A patch of protein surface that mixes oily and charged side chains poses a double problem: a binder has to cover the oily groups without stranding the charges away from water or a partner. The target here, a zinc-ribbon domain-containing protein from Clostridia, offers such a patch on a helix.

Target sequence: MEIFQKIGETAKGLSDKAKEVTKRSGEFLEATRLKFELSRLEKELENNFLSLGELVYRRYKGEEGLDGDIERLCESTRKIETDMLSIQEQINRLQPKPLVCPQCKIELPAGGKFCSYCGNQVASEKPAGES

Starting minibinder, 70 residues: GSEDFEEALEIVSKMEVESEREREILIELIEHSEDEELARRMAEAIKEGKTAEERFERAKEVHDEYIDSQ

Co-folded model of the target and the binder:
């Protein structure tokens, strides 16, 4: 029965590694999906501004009754901006920006606390209030 | 080897896209793939897509099938 125990332990180790690879790859793919969604919203935002410009210019030329349309388009535009900010936050959680050494200005590996180039402490400070 | 990454990037760099922003996103997807065979397969699938949405969906299908086969 020891053979089954050793096989089980090996299989568990491989399963844990496979789960880690699947999680990391899935997070990157999700971030990519969110970047496409953000890009779509950016285009909608641009189209809304073009439409607002057209409505404002028509009003300038003397067309009446456009203020309601302008207000509704502004409300839609604000919602798009709010959605874009939310999506950007989701992207940031999936792909945190890398640490940059304040002295060397080089990009550091994820999770590093010290610059591998100059040795300067880069990342965390101890919780405030401790001496 | 690294030839698969270079081939994948060449495909995405030269293909038709709806915007340069789409191309940038797809290049980033390929560049951050940790598996060069996966990167090549995704780029080939992306090339067959007719819209930005279809191109990403094809890449996702390839990715999911590849991961499930590991």
């Amino acid at each position: 029965m020891e053979i089954f125990q050793k096989i089980g332990e090996t299989a568990k180790g491989l399963s844990d590694k496979a789960k880690e690879v699947t999680k990391r790859s899935g997070e990157f793919l999700e971030a990519t999906r969110l970047k496409f969604e953000l890009s779509r919203l950016e285009k909608e935002l641009e189209n809304n501004f073009l439409s607002l410009g057209e409505l404002v210019y028509r009003r300038y030329k003397g067309e009446e009754g456009l203020d309601g349309d302008i207000e509704r388009l502004c409300e839609s535009t604000r919602k798009i901006e709010t959605d874009m900010l939310s999506i950007q936050e989701q992207i940031n959680r999936l792909q945190p920006k890398p640490l940059v050494c304040p002295q060397c200005k080089i990009e550091l590996p994820a999770g590093g606390k010290f610059c591998s180039y100059c040795g300067n402490q880069v990342a965390s400070e101890k919780p405030a209030g401790e001496s | 080897g690294s030839e698969d990454f270079e081939e994948a990037l060449e495909i995405v760099s030269k293909m038709e896209v709806e915007s340069e922003r789409e191309r940038e996103i797809l290049i980033e997807l390929i560049e951050h793939s940790e598996d060069e065979e996966l990167a090549r397969r995704m780029a080939e699938a992306i090339k067959e897509g007719k819209t930005a949405e279809e191109r990403f969906e094809r890449a996702k299908e390839v990715h999911d099938e590849y991961i499930d086969s590991q």

All the structures and binding effects described here are computed, not measured. Edits are always made to the binder, each time starting from the best design so far.

## Design 1: L29Q and K60A

Binder L29 rests against target F28 and T32, and binder K60 against the target's own L29. Is the L29Q, K60A variant predicted to improve on the starting design?

No, it is a large step backward, with no reliable binding position. Putting a polar amide beside an aromatic ring and shortening the lysine may both cost nonpolar contact.

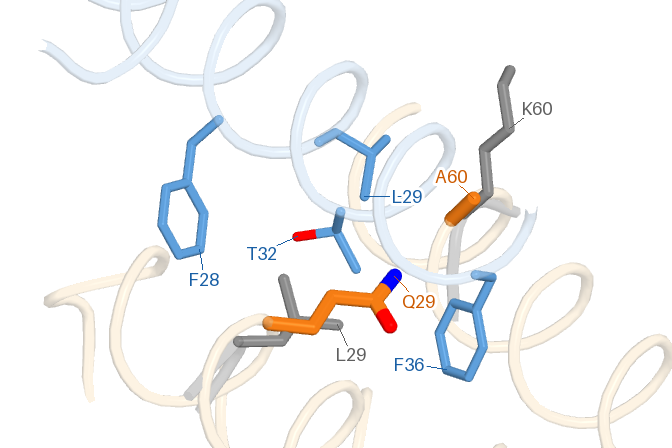
L29Q and K60A, laid onto the earlier pose, with old side chains gray, new ones orange, and target F28, L29, T32 and F36 blue. Here and below, any dashes link polar atoms that lie close in one sampled model; the text follows the consensus of the predictions, so the two can differ.

## Design 2: F56R

Binder F56 lies across target L29, T32, R33 and F36. Is the modelled effect of F56R on affinity enhancing, neutral or detrimental?

Strongly detrimental, and no convincing complex forms. Arginine probably fills the ring's space poorly while bringing a positive charge close to target R33.

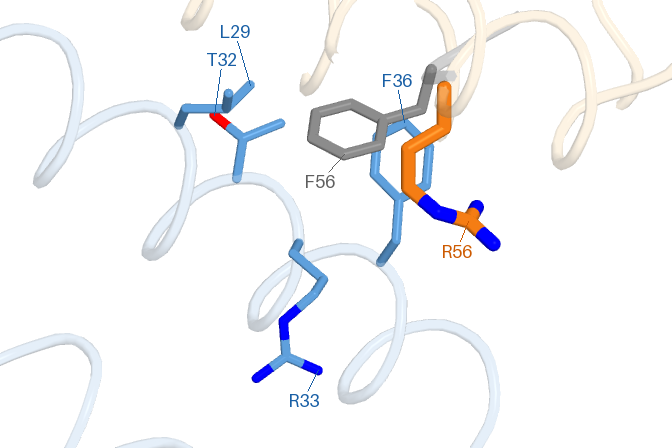
F56R beside target L29, T32, R33 and F36.

## Design 3: L29Q and D64N

Binder L29 touches target F28 and T32, while binder D64 only grazes target L29. What is the predicted net effect of L29Q with D64N?

A net loss in binding, again without a trustworthy pose. Sharing L29Q with design 1 casts suspicion on the glutamine, though neither design isolates it.

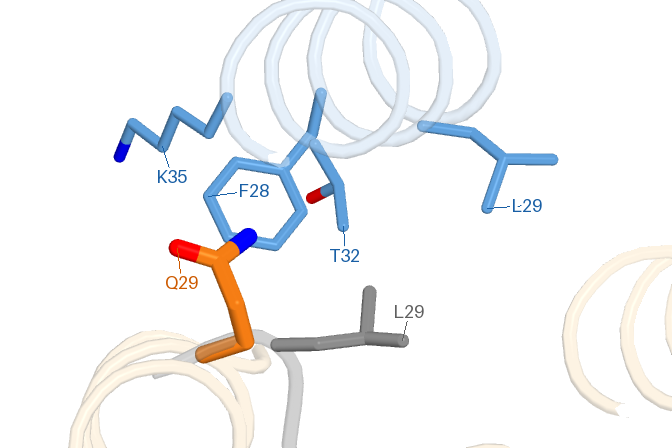
L29Q, laid onto the earlier pose, near target F28, L29, T32 and K35.

## Design 4: E18D, E22D and H32F

Binder E18, in a loop, has no stable target contact. Binder E22 leans on target F36, and binder H32 on target F28. Is the E18D, E22D, H32F variant expected to bind less well than the starting design?

No, it is expected to bind better, and all three edits carry forward. In a shifted pose, D22 keeps target F36 and adds a hydrogen bond to target S39 and a salt bridge to target K43, which D18 just reaches. F32 covers target S25 and F28. Binder A52 gains target F36, while binder E34 leaves target R24 and binder K60 leaves target L29. The shorter acid and oilier ring plausibly suit their neighbours, but the credit cannot be divided.

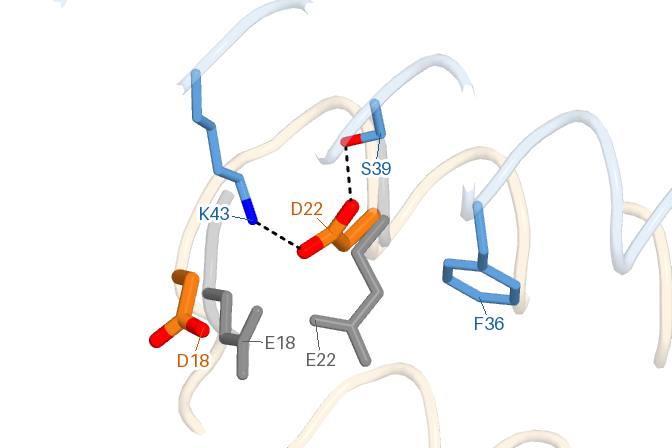
E22D and E18D near target F36, S39 and K43, with the old binder laid onto the new pose.

## Design 5: F32I, S33F and D35A

Binder F32 covers target S25 and F28, whereas binder S33 and D35 make no lasting target contact. Are F32I, S33F and D35A together a predicted upgrade?

No, a steep downgrade, with no dependable pose. Branched isoleucine may be a poor substitute for a flat ring against target F28, although the other edits could also disturb the binder.

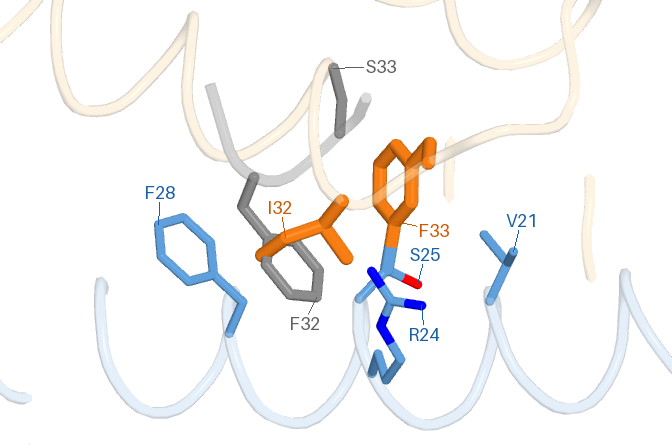
F32I and S33F with target V21, R24, S25 and F28.

## Design 6: S2L and E36W

Neither S2 in binder helix 1 nor E36 in helix 3 steadily touches the target. How is computed binding affected by S2L and E36W?

Negatively. L2 stays unengaged, W36 reaches target L14, and the pose shifts. Binder H63 gains packing against target S25, but binder F32 loses it, and binder D22 loses its bridge to target K43. The outlying contact may come at the main site's expense.

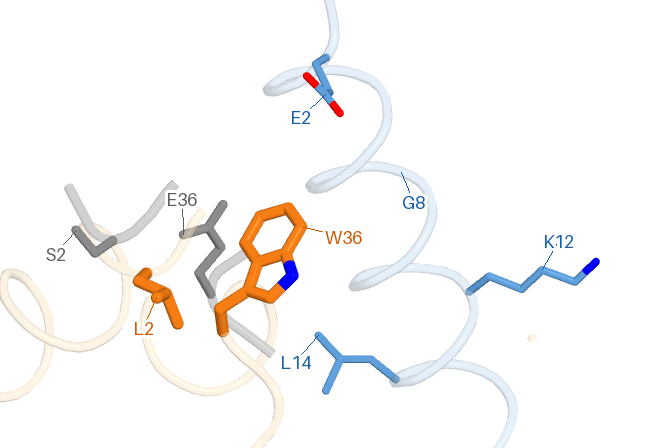
E36W and S2L with target E2, G8, K12 and L14.

## Design 7: D22L, L29R and I67K

Binder D22 engages target F36, S39 and K43, binder L29 touches target F28, and binder I67 brushes target T22. Is the D22L, L29R, I67K variant predicted to be an improvement?

No, it is a long step backward, and its placement is uncertain. Leucine cannot make aspartate's polar bonds, and arginine puts charge at an oily contact; either could be responsible.

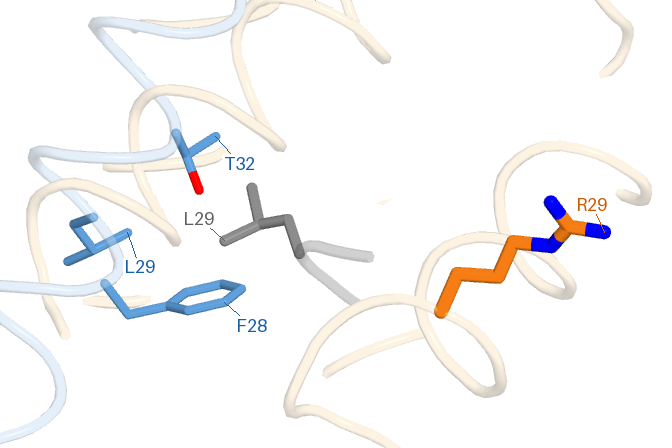
L29R, laid onto the earlier pose, beside target F28, L29 and T32.

## Design 8: L29A and I67E

L29A shortens the binder side chain beside target F28, and I67E puts an acid where isoleucine skims target T22. Is the pair enhancing, neutral or detrimental for predicted affinity?

Severely detrimental, leaving no credible pose. Glutamine, arginine and alanine at binder position 29 all accompany losses, suggesting a need for nonpolar bulk, though each comes with other edits.

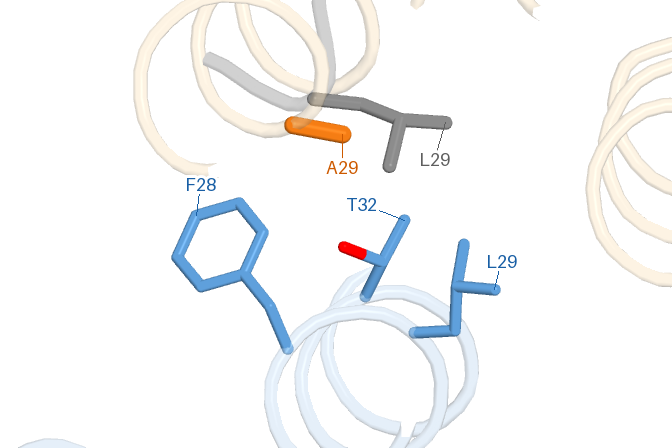
L29A beside target F28, L29 and T32.

## Design 9: I25L and E28F

In binder helix 2, I25 sits against target K35 and F36, and E28 forms a salt bridge with that same lysine. What net effect is computed for I25L with E28F?

A large net loss in binding, with no well-defined complex. Removing the charge partner of target K35 is a plausible cause, but this design alone cannot separate the edits.

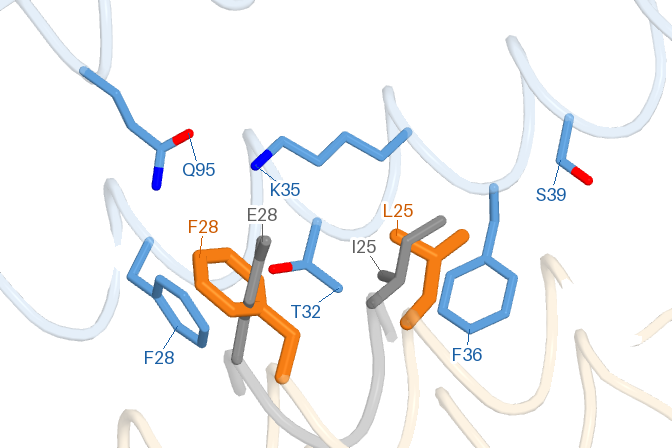
I25L and E28F among target F28, T32, K35, F36 and S39.

## Design 10: R21Y and F32M

Binder R21 lightly touches target S39 and E42, and binder F32 spans target S25 and F28. Is the R21Y, F32M variant modelled to bind less well than the best design so far?

Yes, less well. The pose shifts, Y21 settles against target S39, and M32 keeps only target F28. Binder E34 regains its bridge to target R24, while binder D22 loses its own to target K43. Flexible methionine may cover this surface less effectively than a ring.

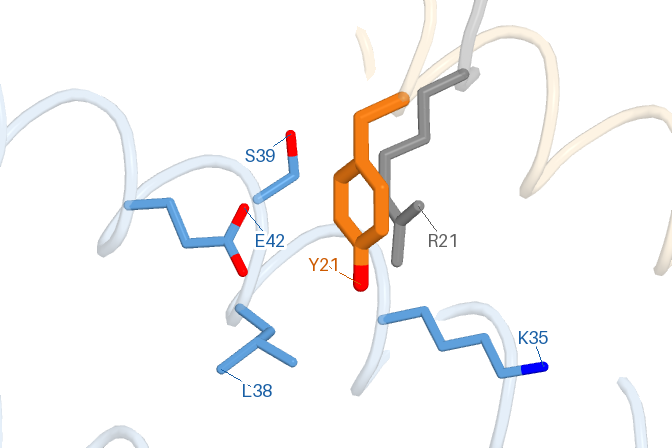
R21Y near target K35, L38, S39 and E42.

## Design 11: F5W and E34R

Binder F5, in helix 1, and E34, in a loop, have no persistent target contacts in the best design so far. Is F5W with E34R an upgrade in predicted binding?

No, a downgrade. The pose moves, but neither new side chain engages the target, so the contacts do not explain the result.

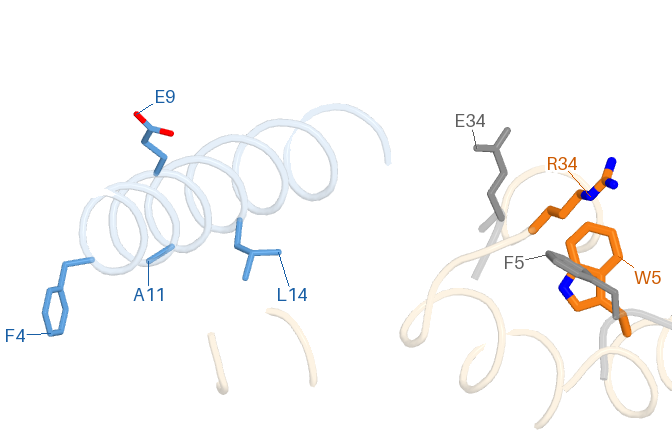
E34R and F5W with target F4, E9, A11 and L14.

## Design 12: I25L

Binder I25 presses against target K35 and F36. How is modelled binding affected by I25L alone?

Positively, and the edit carries forward. L25 keeps both partners, although binder L29 loses target F28 and binder H63 loses its hydrogen bond to target S25. The contacts show no obvious gain; leucine may fit better or stabilize the helix. The loss in design 9 now points to E28F, alone or in combination.

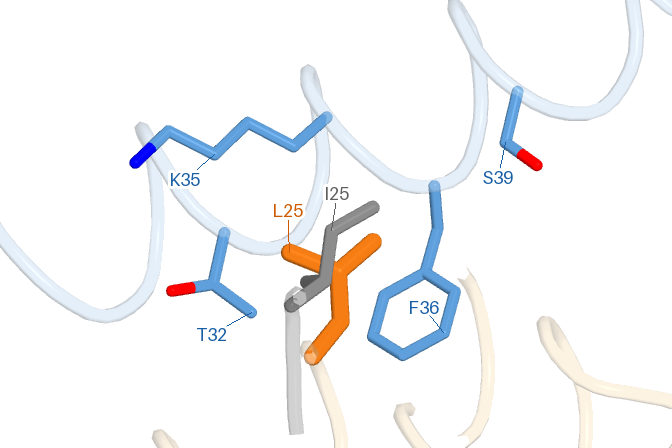
I25L beside target T32, K35, F36 and S39.

## Design 13: R21K and A52L

Binder R21 now forms a salt bridge with target E42, and binder A52, in helix 4, meets target F36. Are R21K and A52L predicted to bring an improvement?

No, a big step backward. K21 keeps the bridge and L52 still meets target F36, but binder D22 loses contact with that ring. The larger leucine may crowd it, though a cost from R21K cannot be excluded.

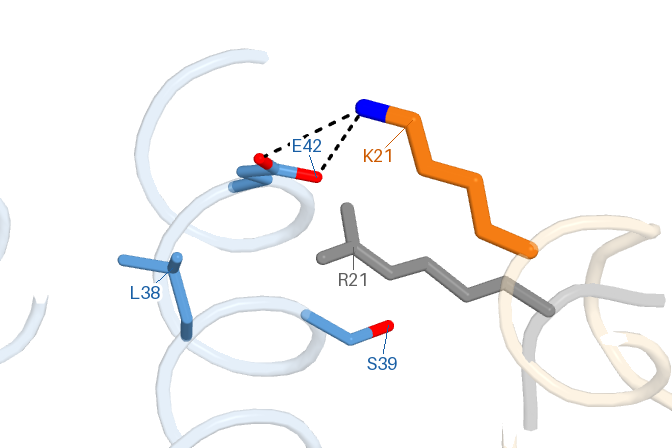
R21K near target L38, S39 and E42.

## Design 14: R21K, D22E and F32R

Binder R21 pairs with target E42, binder D22 holds target F36, S39 and K43, and binder F32 covers target S25 and F28. Are R21K, D22E and F32R enhancing, neutral or detrimental for computed affinity?

Highly detrimental. K21 merely grazes target S39, E22 keeps only target F36, and R32 only target F28. Binder L29 and H63 recover the contacts lost in design 12, binder A52 leaves target F36, and binder E53 no longer sits near the like charge of target E37. The lost salt bridges and packing probably outweigh the gains.

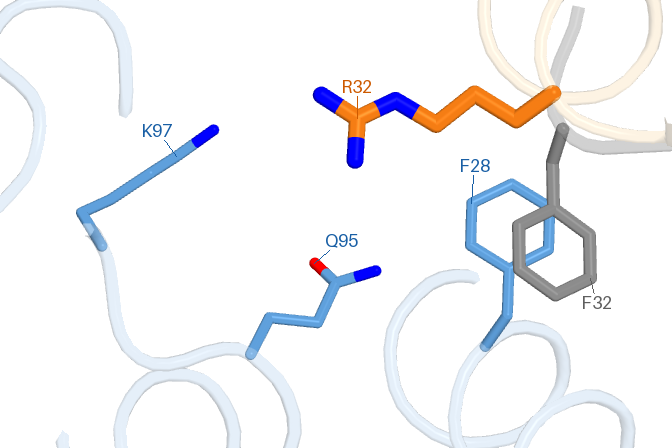
F32R near target F28, Q95 and K97, with the old binder laid onto the new pose.

## Design 15: S13R and A52G

Binder S13, in helix 1, has no regular target contact, while binder A52 abuts target F36. What net effect is predicted for S13R with A52G?

A net gain in binding, so both edits carry forward. R13 remains unengaged and G52 only brushes target F36, but binder E53 now lies against target F36 and E37. Binder F32 gains target L29 as binder H63 loses it. Removing a methyl group may let the helices approach more closely, consistent with crowding by leucine, although S13R could contribute.

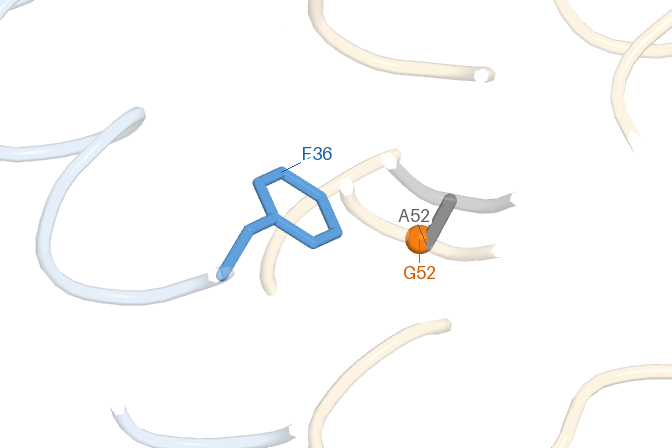
A52G beside target F36.

## Design 16: D18L

The binder's loop residue D18 makes only glancing contact with target K43. Is the D18L variant expected to bind less well than the best design so far?

Yes, far less well. L18 lands on target F36, and the binder adopts a different pose. An exposed oily side chain may compete for that ring and favor a poorer arrangement.

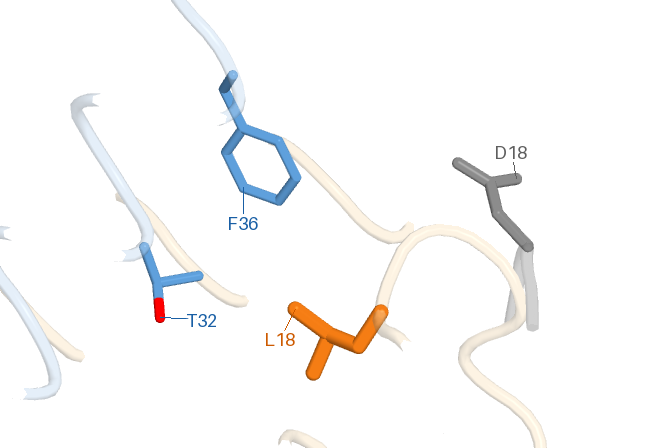
D18L near target T32 and F36, with the old binder laid onto the new pose.

## Design 17: D22E, G52A and R55Q

Binder D22 touches target F36 and hydrogen-bonds to target S39, binder G52 skims the same ring, and binder R55 has no consistent target partner. Is the D22E, G52A, R55Q variant a predicted upgrade?

No, a major downgrade, even though E22 keeps those contacts, adds packing on target S39 and bridges to target K43. A52 presses on target F36 again, while binder E53 withdraws from target F36 and E37, and binder H63 replaces binder F32 on target L29. The restored methyl may undo the fit of design 15, though no edit is isolated.

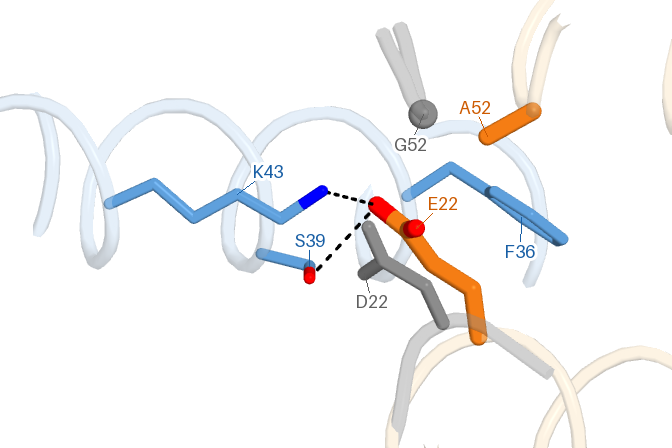
D22E and G52A with target F36, S39 and K43.

## What the predictions favor

The best overall is design 15, which carries S13R, E18D, E22D, I25L, H32F and A52G and is predicted to bind far better than the start, with a confidently modelled interface.

Final sequence: GSEDFEEALEIVRKMEVDSERDRELLIELIEFSEDEELARRMAEAIKEGKTGEERFERAKEVHDEYIDSQ

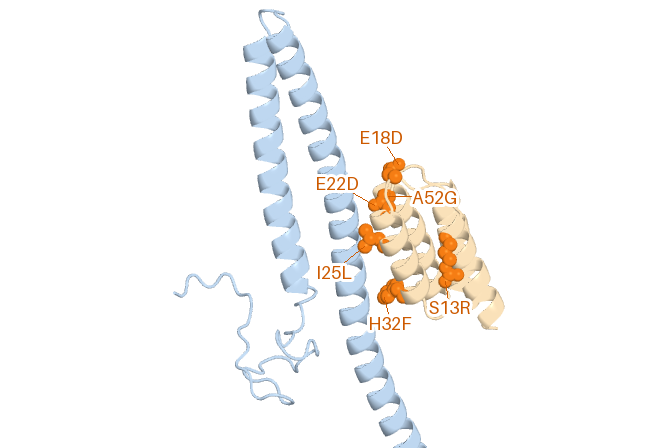
The final complex, with the target pale blue, the binder pale orange, and side chains that differ from the start as orange spheres.

The predictions favor surrounding target F36 from two helices, using binder D22, L25, L26, E53 and F56. Leucine beats isoleucine at binder position 25, and glycine appears to suit position 52. Phenylalanine is favored at binder position 56, which also spans target L29, T32 and R33, and apparently at position 32, over target S25, F28 and L29.

Around this core, the favored design uses acids: binder D22 hydrogen-bonds to target S39, and binder E53 forms a salt bridge with target R40 despite lying near target E37. Keeping binder E28 and L29 also looks prudent, though that evidence comes from combined edits.

The predictions argue against arginine in place of the binder's interface rings, bulk at its position 52, and oily side chains at its margins, especially position 18, where a new contact can come with a poorer pose.